# Side-chain replacements in a minibinder against an ADF-H domain-containing protein

The target was an ADF-H domain-containing protein from Tracheophyta.

Target sequence, possibly a single domain of the protein: APKARFVARRSESTSVQQLARPLAEYMGLPASQYSVLDAERIERVDESTFRCYVYRFRFFALEVCPVLLVRVDEEPNGCCIRLLSCKLEGSPLVEAQNDKFSASMVNRVFCNSSSEGSTLQQLTSDATIEVIQSLALSWLHL

Starting binder sequence: MAKKIIIDWKDFEDLLKIAKKNNPKEYKKFEKEIKKIQKEIKESNEDIEIEMVHKGGGGNVDELMLILFLALYFIFYSS

Here is the predicted structure of the unmutated complex.
Amino acid sequence: APKARFVARRSESTSVQQLARPLAEYMGLPASQYSVLDAERIERVDESTFRCYVYRFRFFALEVCPVLLVRVDEEPNGCCIRLLSCKLEGSPLVEAQNDKFSASMVNRVFCNSSSEGSTLQQLTSDATIEVIQSLALSWLHL
Amino acid sequence: MAKKIIIDWKDFEDLLKIAKKNNPKEYKKFEKEIKKIQKEIKESNEDIEIEMVHKGGGGNVDELMLILFLALYFIFYSS
Repeated sequence: APKARFVARRSESTSVQQLARPLAEYMGLPASQYSVLDAERIERVDESTFRCYVYRFRFFALEVCPVLLVRVDEEPNGCCIRLLSCKLEGSPLVEAQNDKFSASMVNRVFCNSSSEGSTLQQLTSDATIEVIQSLALSWLHL
Repeated sequence: MAKKIIIDWKDFEDLLKIAKKNNPKEYKKFEKEIKKIQKEIKESNEDIEIEMVHKGGGGNVDELMLILFLALYFIFYSS
């Protein structure tokens, strides 16, 4: 069957001058402080893994709540945030769609010096988002 | 070779705000653009790649949520 692949890529950088804290101190903060997620509820599953209940949104007559399982790994110059799974909660009709797509997201956050001898630091966030969905004919006629 | 469709984040960024406010009547503001994408998908009988371009604003979660909304729209309301 045909598939649809939604892709988004994004990179943002911010210059930071005269850091108030060492980078290692920022990277040691709880993962919820690094989260770019605007979630109503975040539950820690284990040391590096979090379950995020994002927010409910209305899709016409259906309520949908995406639930994200996210892993945060520390790296020498930053961290790597990975989406392990995305599952939709709601009515049985909504939850039936979980078999029809897969989602991935990787967000790397890191700090580099702009040049040797400079007090400027550059904080960069690189993200890639991918959703792959089956285009089964029966679903196209709903 | 997959057919490639490019969409602009700006055309859809308010859709999530409408969905969060639970106001389905305002979805009509986006219907023209969504129907255009649906037509391109229906005219192709092959794999489709949809690239969303973004020039600032919003978080990574907002982009994921918008993509999920559009994917659900294409499943449930294609005509």

All structures and binding effects described here were predicted by computation, and none was measured in an experiment.

## The paired strand and the approach to helix 3

The first design combined I48Q, V61D and Y77F and was predicted to bind far worse than the starting binder, which remained the baseline. Originally, I48 in strand 2 formed backbone hydrogen bonds with target K3 and R5, V61 in helix 3 rested on target V54, and loop residue Y77 lay against target F60. The variant could not be placed reliably on the target. Making two nonpolar positions polar may have disrupted packing, but no single replacement could be blamed.

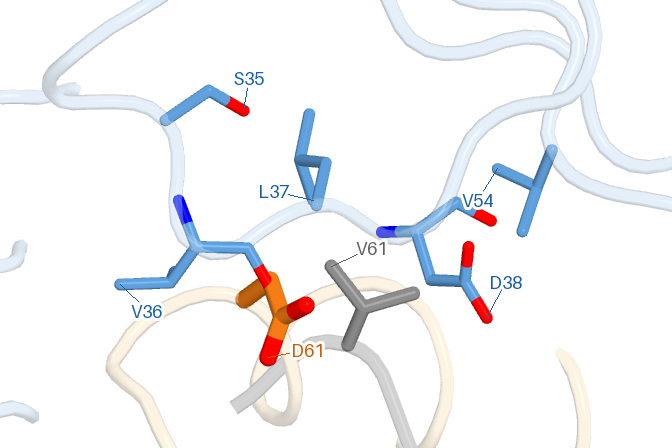
V61D overlaid on the earlier pose, with the old side chain in gray, the new one in orange and target residues, including V36, D38 and V54, in blue. Throughout, dashed lines are the polar contacts of just the one model drawn; some don't hold up in repeat predictions, and the text doesn't count them.

D47E left predicted binding about the same and was not retained. In the loop before strand 2, D47 had hydrogen-bonded to the backbone of target K3, whereas the longer glutamate only grazed that residue. The bond therefore appeared dispensable.

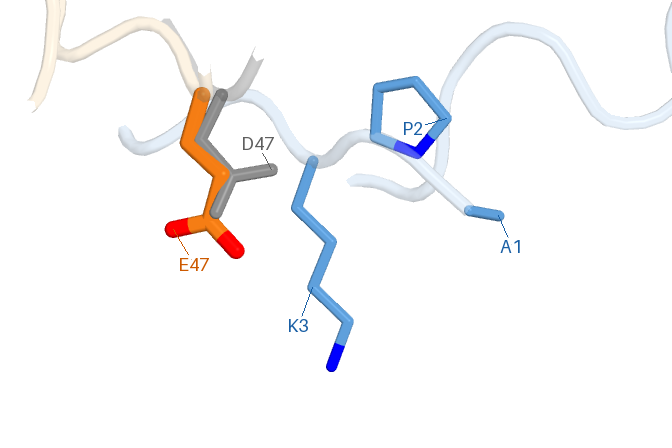
D47E beside target A1, P2 and K3.

With H54D, predicted binding hardly moved, and the baseline stood. This loop histidine had leaned on target R10. Aspartate might have been expected to pair with the arginine, yet it made no stable target contact: a nearby opposite charge did not ensure a salt bridge.

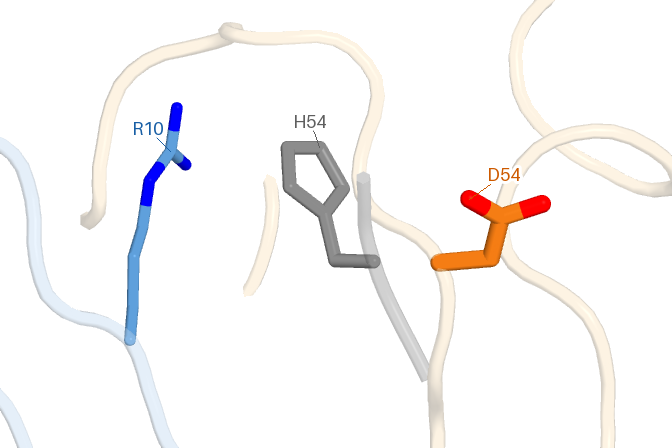
H54D and target R10.

The replacement I67V produced no clear predicted gain or loss and was set aside. Although one carbon smaller, valine preserved the contacts from this helix 3 position to target F6 and V131, which probably explained the tolerance.

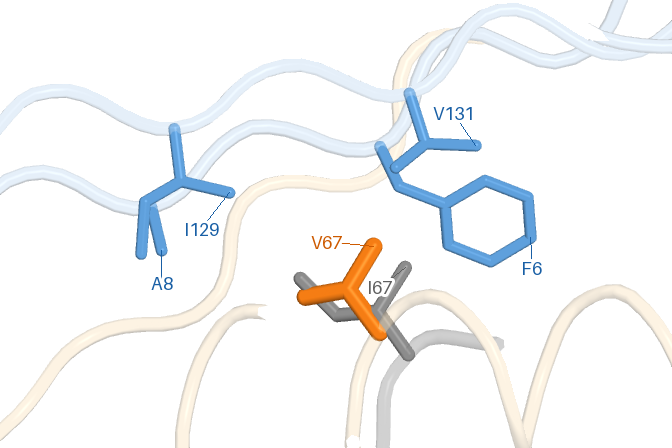
I67V among target F6, A8, I129 and V131.

## The helices and the start of strand 2

I41H brought a large predicted loss and was discarded. In helix 2, I41 had made only marginal contact with target L135, yet the histidine variant had no dependable modelled placement. So slight a contact could hardly account for the result; the polar ring may have fitted poorly into a space suited to an aliphatic side chain.

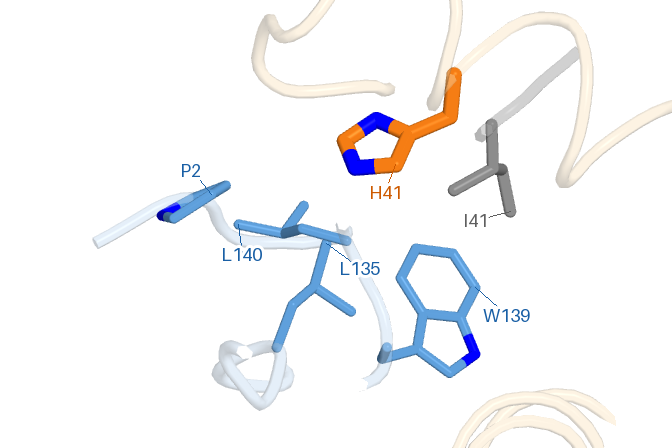
I41H with target P2, L135, W139 and L140.

The L68M design was predicted to bind about as well as the baseline and did not replace it. From helix 3, methionine kept the leucine's contacts with target F101 and V131 and also reached target C86. Meanwhile, the backbone of binder A71 lost its hydrogen bond to target Q133, possibly offsetting the added packing.

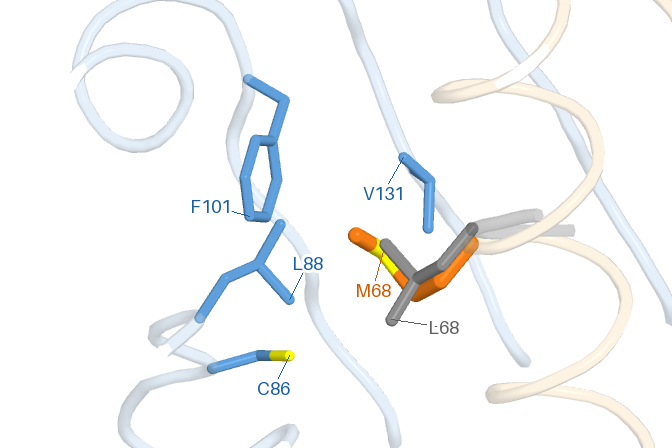
Binder L68M amid target C86, L88, F101 and V131.

Together, L16E and I48K gave a large predicted loss, and neither was kept. L16 in helix 1 had only brushed target Y55, while I48 had paired through its backbone with target K3 and R5. No reliable complex emerged for the variant. Both replacements put charge where a hydrophobic side chain had been, so either could have disturbed the fold or the interface.

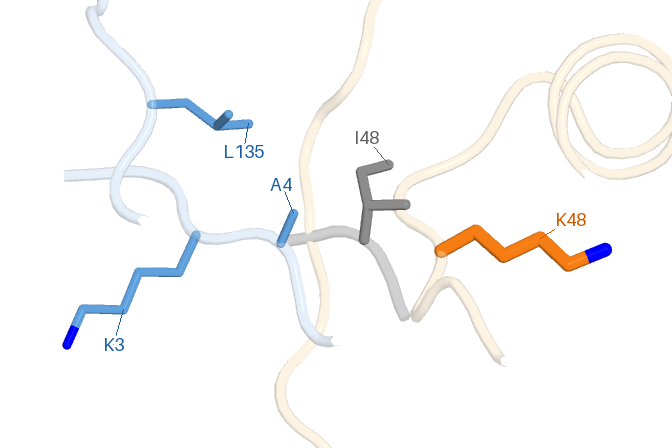
I48K near target K3, A4 and L135.

I48V was predicted to bind better, and this design became the baseline. Valine retained the backbone hydrogen bonds to target K3 and R5. Elsewhere, binder L16, L68 and L72 gained packing against target Y55, P66 and V64, respectively, while binder E63 lost its contact with target I129. Valine, like isoleucine, is nonpolar and suits a strand, and its smaller size may have let the binder settle more favorably.

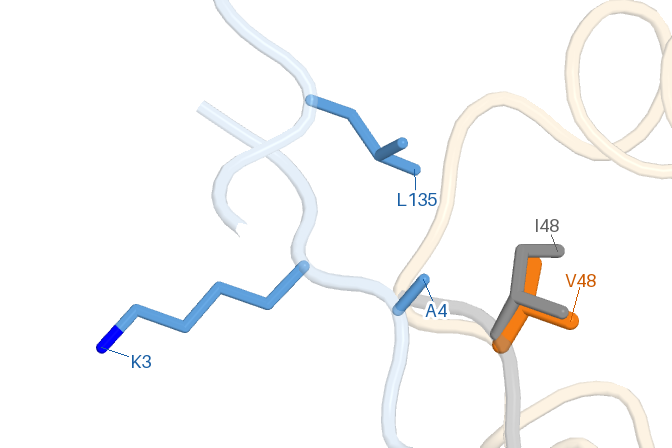
I48V near target K3, A4 and L135.

## Helix 1 and the interface loops

A predicted loss followed from L16Y, so leucine stayed. Both side chains lay against target Y55, but with tyrosine the hydrogen bonds from binder N22 to target R58 and from binder D62 to target Y55 disappeared, as did the packing of binder Y27 on target F60. The larger ring may have nudged this side of the binder out of position.

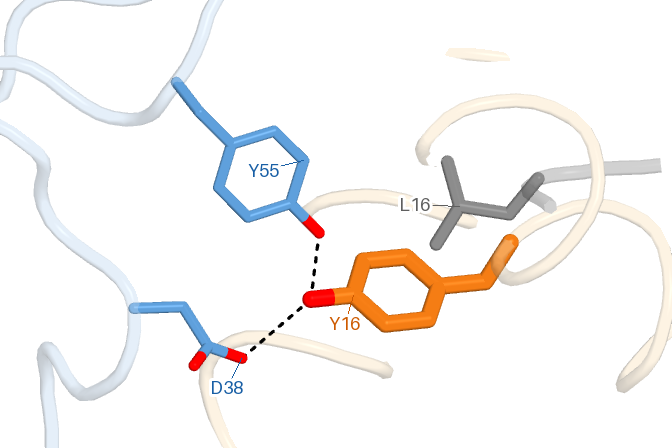
L16Y alongside target D38 and Y55.

The combination of A19M, K20R and G59N yielded a predicted gain, and all three entered the baseline. In helix 1, M19 kept the contact with target F57 but lost alanine's backbone hydrogen bond to target R58, while R20 lay on target Y55 as lysine had. Loop position 59 still only skirted target R10. Binder N60 gained a hydrogen bond to target N107, and binder E63 and L70 gained packing on target A8 and F6, although binder L16 loosened from target Y55. Methionine may have covered the aromatic ring more fully than alanine, but its contribution was not isolated.

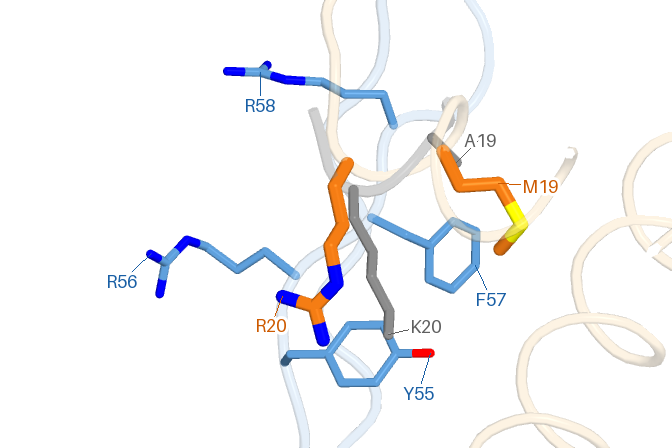
A19M and K20R with target Y55, R56, F57 and R58.

A design carrying L16M, N22E and D47F was predicted to bind far worse and was dropped. Positions 16 and 22 remained in glancing contact with target Y55 and R58. F47 exchanged the aspartate's hydrogen bond for packing along target K3, A4 and R5. These contacts did not explain so large a loss, particularly as D47E had given up the same bond without evident cost.

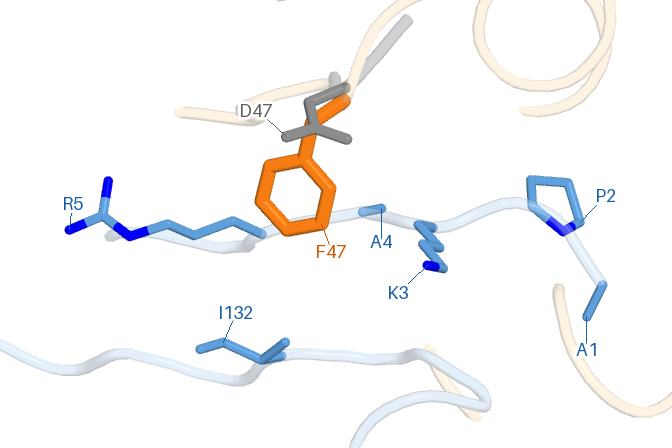
D47F beside target residues including K3, A4, R5 and I132.

## The face of helix 3 and its flanking contacts

L72F was essentially neutral for predicted binding, and the baseline kept leucine. L72 in helix 3 had touched target F57, F59, V64, L88 and Q97, and phenylalanine held all of these except F57. This largely hydrophobic patch seemed to accommodate a ring without rewarding the added bulk.

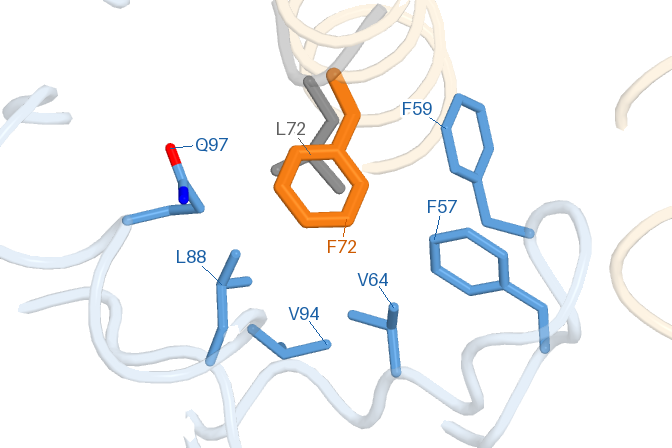
L72F among target F57, F59, V64, L88, V94 and Q97.

No appreciable predicted change came from V61M, which was not carried forward. Methionine stayed on target V54 and traded the valine's contact with target V36 for one with target L68, apparently an even exchange of nonpolar packing.

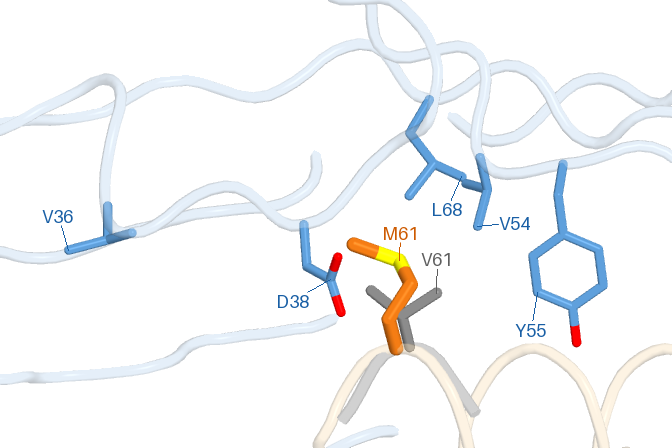
V61M with target V36, D38, V54, Y55 and L68.

Pairing M52Q with L72V led to a large predicted loss, leaving the baseline unchanged. M52 in strand 2 had been hydrogen-bonded backbone to backbone with target V7, and L72 had occupied the patch around target F59 and L88. The variant's position on the target was uncertain. Glutamine may have weakened nonpolar support for the strand, or valine may have underfilled the patch, but the two effects could not be separated.

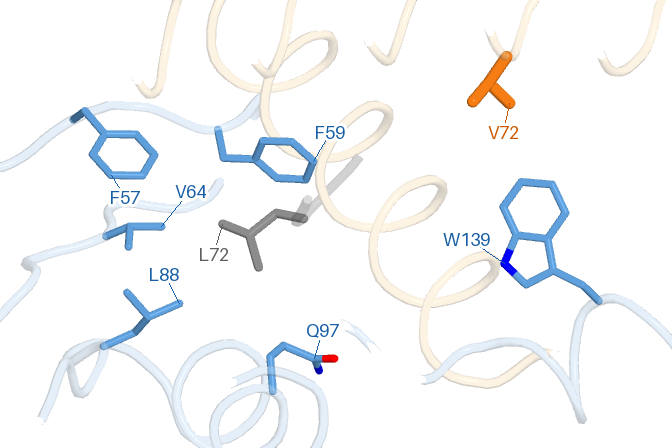
L72V overlaid on the earlier pose, with target residues including F57, F59, V64 and L88.

The reversion R20K was predicted to bind much like the baseline, so arginine remained. Either long, basic side chain rested on target Y55. This suggested that K20R had contributed little to the earlier gain shared with A19M and G59N.

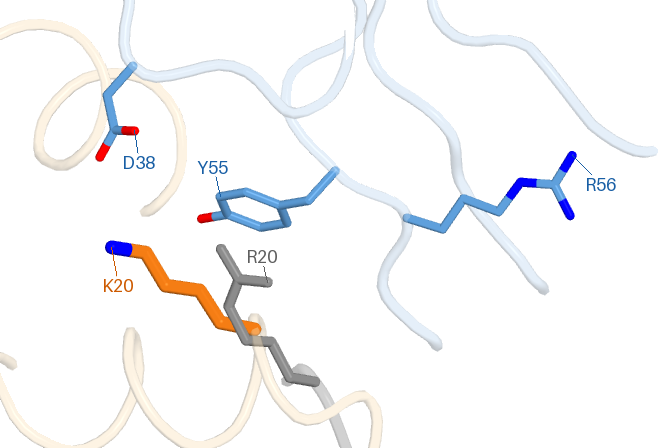
R20K next to target D38, Y55 and R56.

When R20K was combined with V48I and F69H, the design was predicted to bind far worse and was rejected. All three positions kept their partners, with H69 in helix 3 lying against target F57 and F59. However, binder Y27 lost its hydrogen bond to the backbone of target R58, and binder L68 parted from target P66. Since R20K alone had been neutral, the likelier causes were the reversal of the earlier gain at position 48, a polar histidine against two phenylalanines, or both.

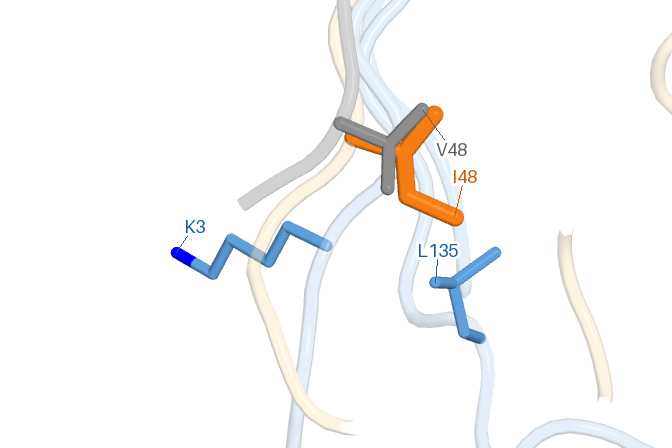
V48I with target K3 and L135.

## Around target K3, F6 and L135

For V48D, the predicted loss was large, and valine was retained. V48 had paired with target K3 and R5, whereas the aspartate variant found no trustworthy placement. Although those hydrogen bonds involved only backbone atoms, they probably depended on a nonpolar, strand-favoring side chain to hold the backbone in place. This reading also fitted the losses in the designs containing Q48 and K48.

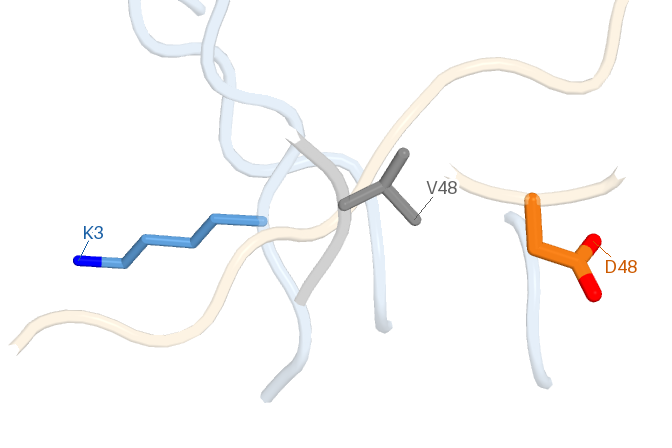
V48D overlaid on the earlier pose beside target K3.

I41V gave a predicted gain and joined the baseline. I41 had lacked a stable target contact in the preceding baseline, whereas valine packed against target L135. Binder E31 also gained contact with target F60, while binder L72 lost target F57. Taken with I41H, the result suggested that a compact aliphatic side chain let helix 2 sit more comfortably against the target leucine.

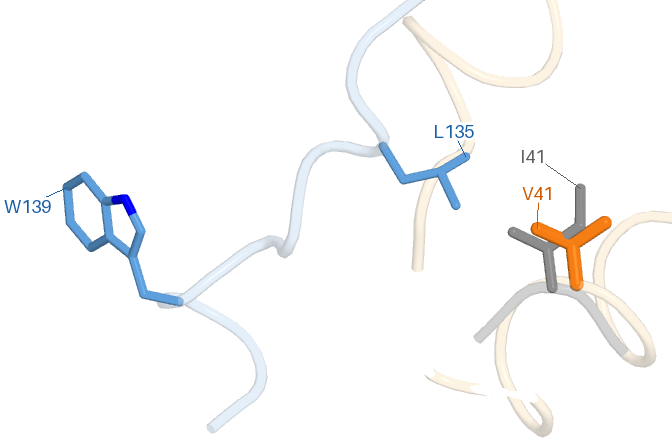
I41V with target L135 and W139.

The design with F12P and A71V was predicted to bind better, and both replacements were adopted. Position 12 in helix 1 had no persistent target contact before or after. In helix 3, A71 had touched target F6 and hydrogen-bonded through its backbone to target Q133; V71 lacked that bond but packed against target F6, F101 and Q133. Binder M19 and G56 gained backbone hydrogen bonds to target R58 and R10, respectively, although some other contacts with R58 were lost. Valine plausibly filled space beside the aromatic rings, but an indirect effect of proline could not be excluded.

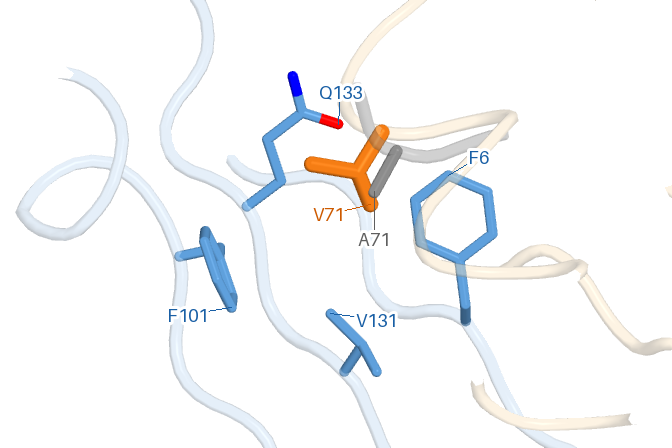
A71V among target F6, F101, V131 and Q133.

## The interface as a whole

This last design was the best overall. It carried F12P, A19M, K20R, I41V, I48V, G59N and A71V, had a confidently modelled interface, and was predicted to bind far better than the starting binder.

Final binder sequence: MAKKIIIDWKDPEDLLKIMRKNNPKEYKKFEKEIKKIQKEVKESNEDVEIEMVHKGGGNNVDELMLILFLVLYFIFYSS

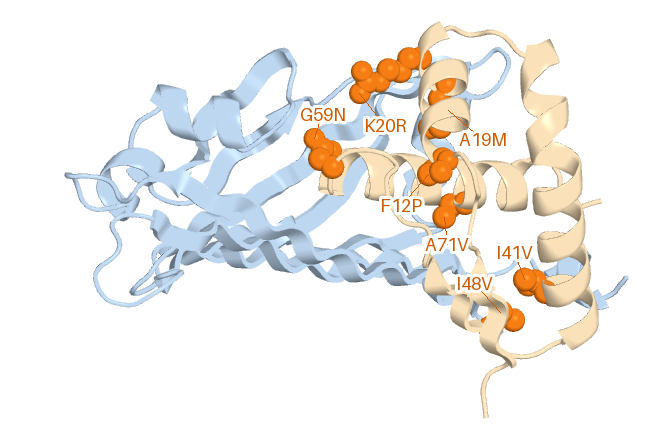
The final complex, with the target in pale blue, the binder in pale orange and side chains that differ from the start as orange spheres.

The predictions favored a binder that paired strand positions 48, 50 and 52 with the backbone of target K3, R5 and V7 and laid a hydrophobic helix across the adjacent surface. On that helix, positions 67, 68 and 71 covered the region of target F6, F101 and V131, while F69, L72 and F76 gathered around target F59. Nonpolar alternatives at 61, 67, 68 and 72 were tolerated singly without predicted benefit. Salt bridges from binder E49 and E63 to target R5 and R10 bordered this core, although neither was tested by replacement.

The clearest predicted preferences were for valine over isoleucine at binder positions 41 and 48. Methionine at 19, against target F57, and valine at 71 were favored only as parts of combined replacements, and either lysine or arginine served at 20. The predictions argued against aspartate at 48, histidine at 41 and tyrosine at 16 and, less directly, against polar residues at 52, 61 and 69. Overall, they favored keeping the hydrophobic positions nonpolar and closely sized to their sites, since added contacts alone did not ensure a predicted gain.